Student: The target is a nuclear transport factor 2 family protein. The site mixes acidic side chains, which are costly to pull out of water, with aromatic and aliphatic patches and a flat, alanine-rich helix. How does one 66-residue minibinder accommodate all that?

Target: MADNSGQAAAAAIREVVRDYVEGMVFADEKRLRRAFHPDCKVIGHYQGDLEWLGFEDFVAAVLAGGAAEEGSQATWEIQALDVTGDSAAVKVLDDYLDMRFTDYLSLLRTDAGWVIVNKLYYLHS

Starting binder: DERDDRAMRYAARRLARYAERLIRNGGRSEEARRILREILRAMRNGESFDDVIRMLRELIRRLRAQ

Co-folded model of the target and the binder:
Amino acid sequence: MADNSGQAAAAAIREVVRDYVEGMVFADEKRLRRAFHPDCKVIGHYQGDLEWLGFEDFVAAVLAGGAAEEGSQATWEIQALDVTGDSAAVKVLDDYLDMRFTDYLSLLRTDAGWVIVNKLYYLHS
Amino acid sequence: DERDDRAMRYAARRLARYAERLIRNGGRSEEARRILREILRAMRNGESFDDVIRMLRELIRRLRAQ
């Protein structure tokens, strides 16, 4: 017997991750604002330096970097997804500007739906 | 604004790495490498990140067109 609440949450979260990755790759501000809580932090090491950005800085940076070339595809894969009540954790492997990242996303369910409240990333070599 | 600088630095650094990979993967062009080195030097020497981003996006556009 299917667990409808868990399956519904997982499906909704997958769509949030899609909005995030495609929003980032194609510089789509509406999708990014839909996917993220406005207080979200983007945290990780980039080439040995610590980055700790607020959501508005992240959006500004994505927009400044510009959209991927026409005909490009966003490559991403959820490697793990764990939902407990109105909290979730997702591990996603995604590509941005030919760089490969593992993202650890924390999500909360709000009245407006599931949103990302923290992105902790690792840049693969 | 300090926040704007952080965002633009974030973008510039990612575009720079992308340009490096395009040059490496698309074959060798001494002209493209020279241009990228000049852009990276400008960034280290305090050129505004907006100008650096503009230069990097133009270089990337040229690399993609070939």

Tutor: Mainly through its first helix, with help from the third. All structures and binding effects here are computed predictions, with no experimental measurement behind them. Each design mutates the binder and is compared with the running best, initially the starting sequence.

Student: Before I order R13L, L15S and R17F together, do they hurt binding?

Tutor: Yes, predicted binding suffers badly. Binder R13 hydrogen-bonds to target Y46 and Q47 and pairs with D49, while binder L15 rests on target G65, and R17 on target M99 and L123. The variant has no reliable pose. Losing R13's polar contacts may matter, but no single mutation can be blamed.

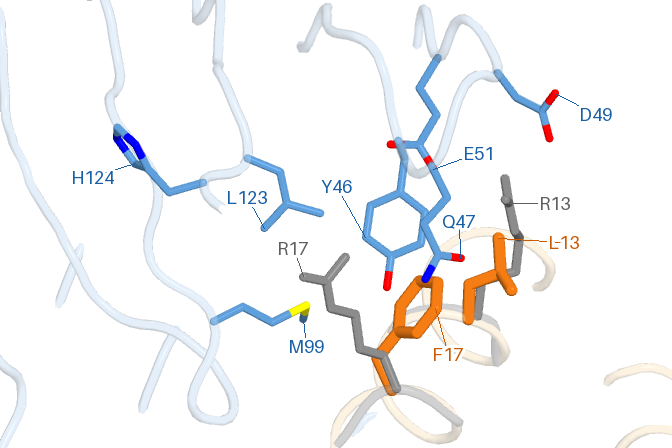
R13L and R17F on the earlier pose, with old side chains gray, new ones orange and target residues, including Y46, D49 and M99, blue. In every panel, a dashed line is a polar contact in that particular model; the text goes by what most predictions agree on, which may be fewer bonds.

Student: Do A7I, Y10I and L15T improve complementarity?

Tutor: No, modelled binding worsens greatly. Binder A7 sits against target D57 and A61, and binder Y10 covers target E51, L53 and A61. No convincing complex emerges, perhaps because three beta-branched residues suit this helix poorly.

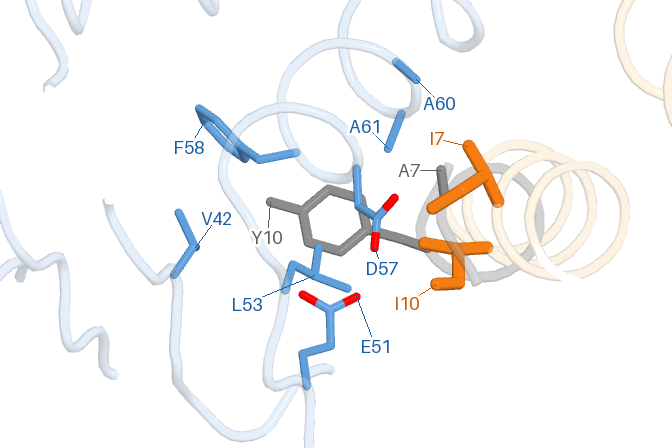
Y10I and A7I beside target E51, L53, D57 and A61.

Student: Assume R3V, A7L and A11F are introduced. Is binding predicted to drop?

Tutor: Yes, sharply. Binder R3 lies against target D57, and both alanines meet target A61. Larger side chains probably cannot fit where the helices approach so closely, though the new pose is too uncertain to confirm it.

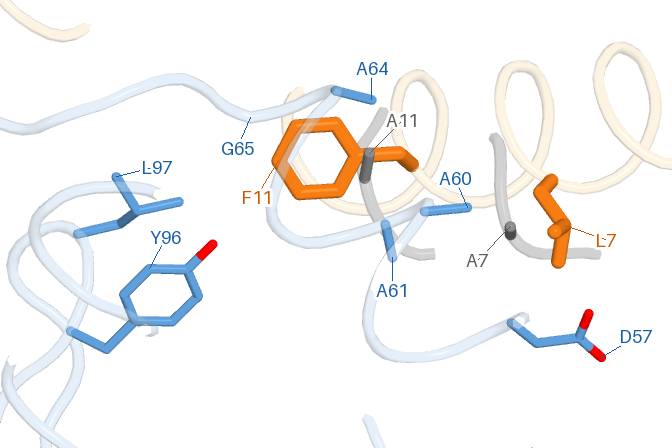
A11F and A7L beside target D57, A61 and A64.

Student: Might the L15Q, R64D variant bind more poorly?

Tutor: Yes, poorer binding is expected. Binder Q15 only grazes target G65, where leucine packs. On the third helix, aspartate replaces a salt bridge to target E69 with neighbouring negative charges. Either could contribute.

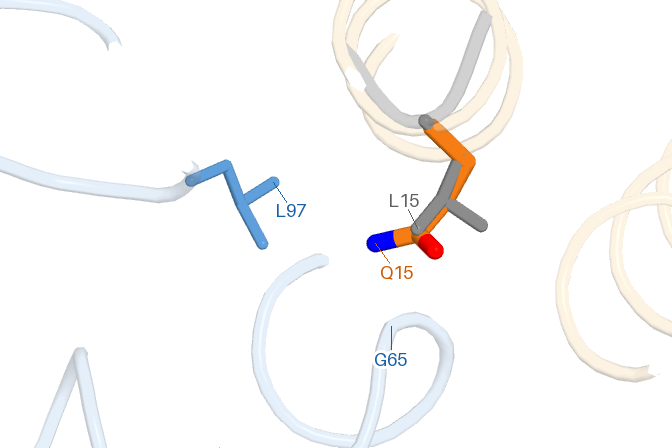
L15Q beside target G65 and L97.

Student: Any binding penalty from R3P, A7V and Y10F?

Tutor: Yes, a predicted penalty. Proline loses the contact with target D57, while phenylalanine keeps tyrosine's partners. Valine adds target A60, but binder M8 loses it and binder A11 slides from target A61 to A64, suggesting that extra bulk disturbs the fit.

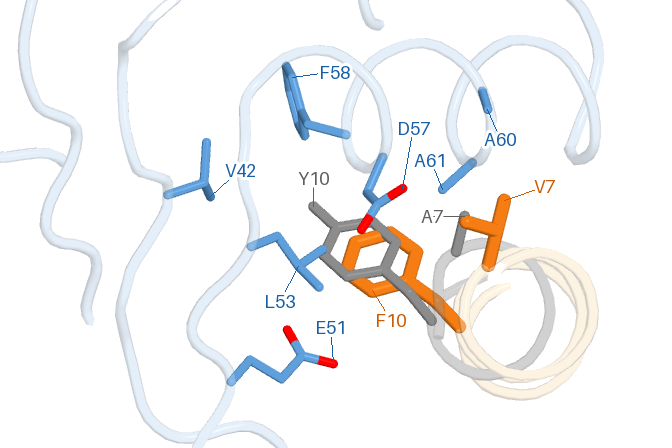
Y10F and A7V beside target L53, D57, A60 and A61.

Student: Before R17N and R21H go on the order sheet, do they hurt?

Tutor: Yes, computed binding suffers heavily. The original arginines touch target M99 and L123 and hydrogen-bond to the backbone of target D98. Shorter replacements might fall short, but there is no trustworthy pose to check.

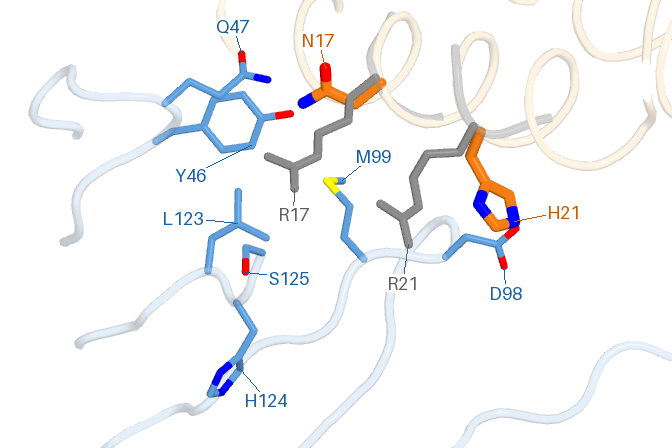
R17N and R21H on the earlier pose, near target D98, M99 and L123.

Student: Do A7W and R64K make a better fit?

Tutor: No, predicted binding worsens. The binder shifts: tryptophan meets target E56 and D57, leaving A61, and lysine pairs with target D98 instead of E69. Binder M8 loses target A60 and A64. The large ring plausibly displaces the helix.

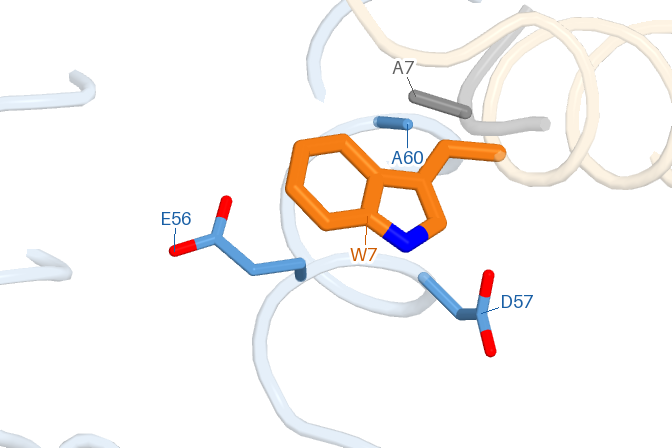
A7W near target E56, D57 and A60, with the old binder laid onto the new pose.

Student: Suppose we introduce R13K, R14K and R21K. Does predicted binding drop?

Tutor: Yes, it does. The salt bridges to target D49 and E51 survive, but binder position 13 loses hydrogen bonds to target Q47 and one to the Y46 backbone, and position 14 loses its bond to target Y121. Position 21 still reaches target D98. Arginine's branched hydrogen-bonding group seems to offer more than charge.

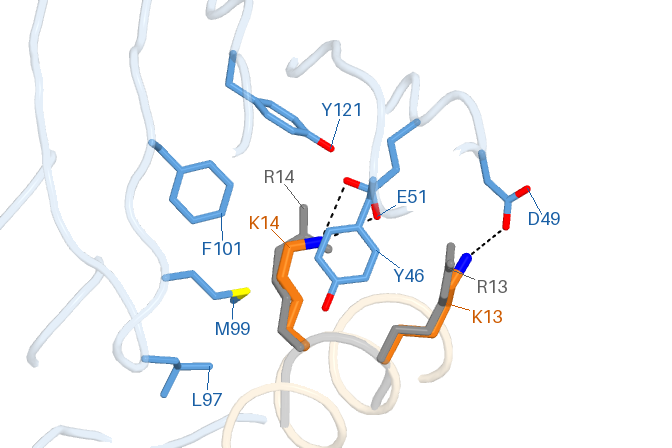
R14K and R13K beside target Y46, D49, E51 and Y121.

Student: Might R17T, R21H and N25K weaken binding?

Tutor: No, this design should bind better, and it becomes the running best. Threonine keeps target M99 and adds hydrogen bonds to Y46 and Q47. Histidine retains the bond to target D98's backbone, and lysine gives idle binder position 25 a salt bridge to D98. R21H also appears in a much poorer design, so its companions seem to matter.

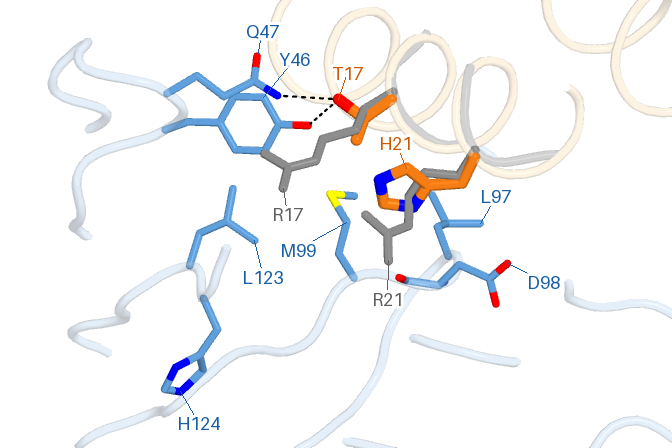
R17T and R21H beside target Y46, Q47, D98 and M99.

Student: Any penalty from adding R3P, R6P and T17N?

Tutor: Yes, a large one is predicted, with no dependable pose. The mutations remove binder R3's salt bridge to target D57 and replace the hydrogen-bonding threonine. Binder R6 hardly touches the target, but proline there could disrupt the first helix.

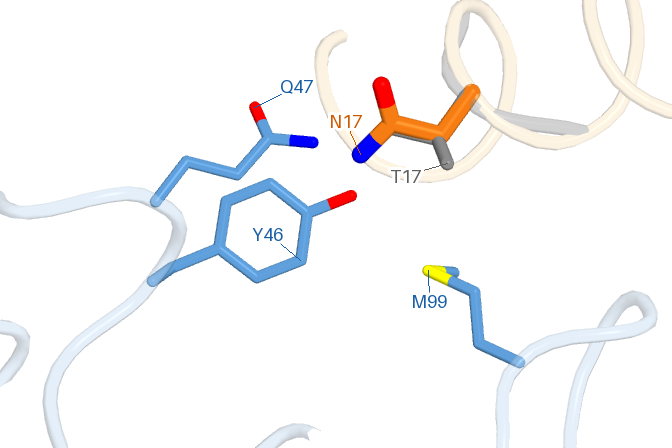
T17N on the earlier pose, near target Y46, Q47 and M99.

Student: Before I order D4S, S48P and I53V, do they harm binding?

Tutor: No, they are predicted to help, and all are carried forward. Valine settles against target A64, which isoleucine only brushes in the preceding running best. Binder position 4 still skims target D57. Proline makes no lasting target contact but might stiffen its loop. The contacts explain little of this gain.

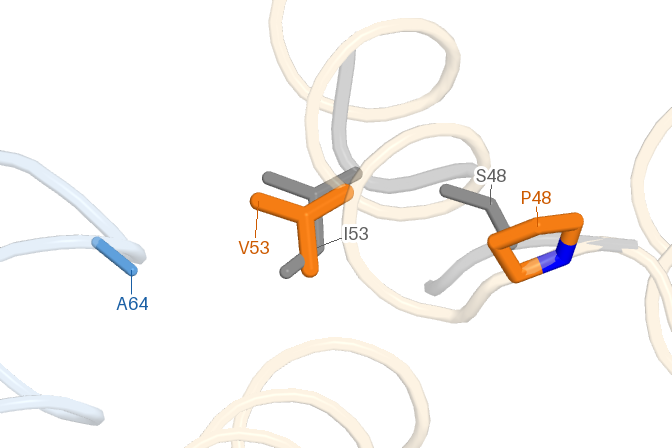
I53V and S48P, with target A64.

Student: Do R3E and L15S improve complementarity?

Tutor: No, modelled binding is far worse, and the pose is unresolved. Glutamate puts an acid where arginine meets target D57, and serine removes leucine's cover over target G65. Every design so far that replaces L15 does worse, though always with other mutations present.

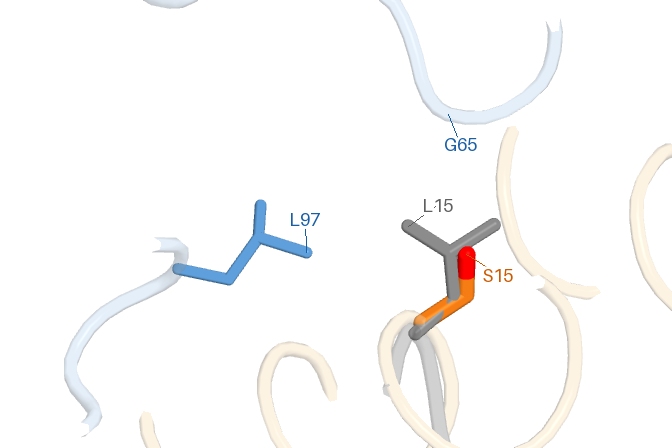
L15S on the earlier pose, near target G65 and L97.

Student: Assume G26R and A32L are added. Is binding predicted to fall?

Tutor: No, it is predicted to rise, making this the running best. Arginine forms a salt bridge to target E69 where glycine has no stable contact. Binder position 32, in the second helix, stays off the interface. The bridge is the likelier cause, although leucine could help the fold.

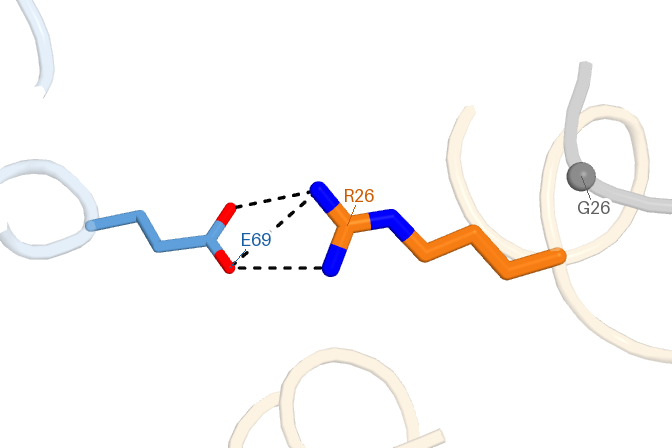
G26R beside target E69.

Student: Might M8Q, Y18F and R64Y bind less well?

Tutor: Yes, much poorer binding is expected. Binder M8 meets target A64, binder Y18 lies on target L97 and D98, and binder R64 hydrogen-bonds to target A67's backbone. Three contact points change together, and without a credible pose the cause stays open.

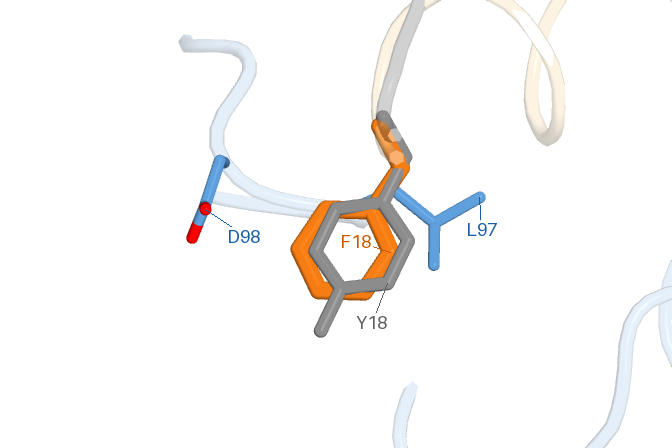
Y18F on the earlier pose, near target L97 and D98.

Student: Any cost to R3Y, T17V and R64V?

Tutor: Yes, a computed penalty, although tyrosine gains target A60. Valine 17 keeps target M99 but lacks threonine's hydroxyl for bonding to Y46 and Q47. Valine 64 loses the bond to target A67. Those polar losses probably outweigh the added packing.

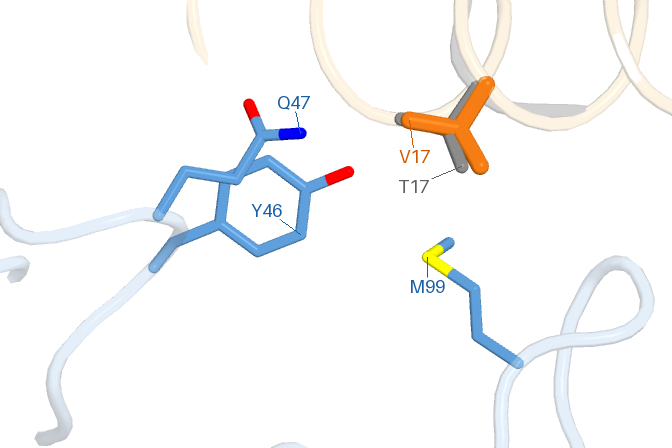
T17V beside target Y46, Q47 and M99.

Student: Before ordering Y10K, R14L and Y18F, should I expect harm?

Tutor: Yes, predicted binding suffers. Leucine gives up arginine's salt bridge to target E51 and hydrogen bond to Y121. Lysine pairs with E51 instead, apparently without compensating, and loses tyrosine's contact with target F58. Phenylalanine keeps target L97 and D98.

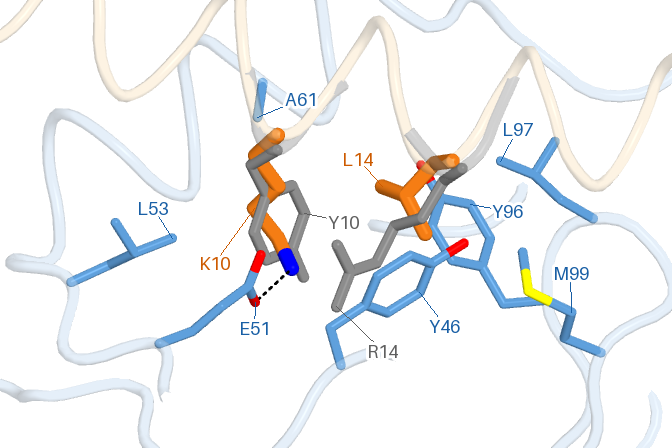
Y10K and R14L beside target Y46, E51, L53 and M99.

Student: Do R3P, H21R and K25R improve the fit?

Tutor: No, predicted binding is about unchanged, so the running best stands. Arginine 21 trades packing on target D98 for a backbone hydrogen bond, while arginine 25 loses lysine's salt bridge there, so the effects may cancel. Proline merely grazes target A60.

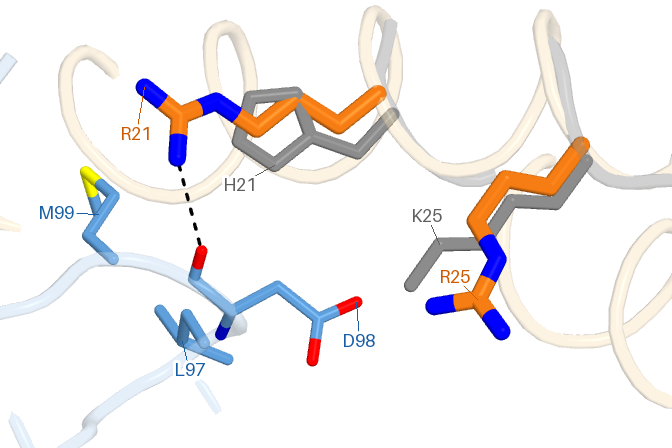
H21R and K25R beside target L97, D98 and M99.

Student: Which design is best overall?

Tutor: The one carrying D4S, R17T, R21H, N25K, G26R, A32L, S48P and I53V. Its interface is confidently modelled, and it is predicted to bind far better than the start.

Final binder: DERSDRAMRYAARRLATYAEHLIRKRGRSEELRRILREILRAMRNGEPFDDVVRMLRELIRRLRAQ

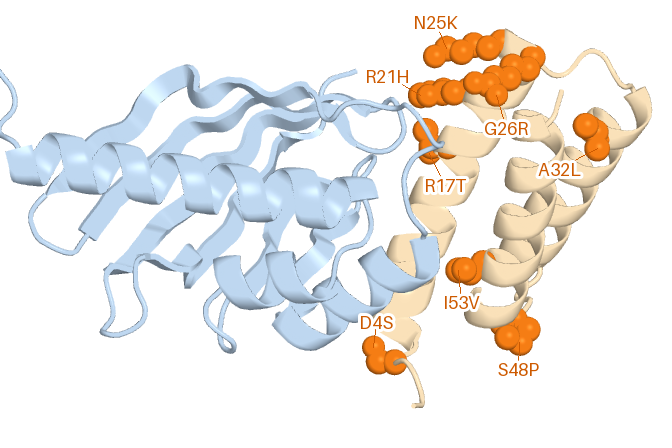
The final complex, with the target pale blue, the binder pale orange and side chains differing from the start as orange spheres.

Student: What does this target want from a binder?

Tutor: The predictions favor arginines at binder positions 13 and 14, pairing with target D49 and E51, and a threonine at 17 bonding to target Y46 and Q47. They also favor binder K25 and R26 facing target D98 and E69, and keeping binder R64 near target A67. Against the target's flat helix, they prefer binder alanines at 7 and 11, flanked by nonpolar M8, L15 and V53, with tyrosines at 10 and 18 covering neighbouring patches.

Because the mutations come in groups, each preference is an inference. Still, the predictions argue against bulk at binder positions 7 and 11, polar residues at 15, acids facing the target's acids, proline inside the first helix, and keeping a charge at 13 and 14 while sacrificing its hydrogen bonds.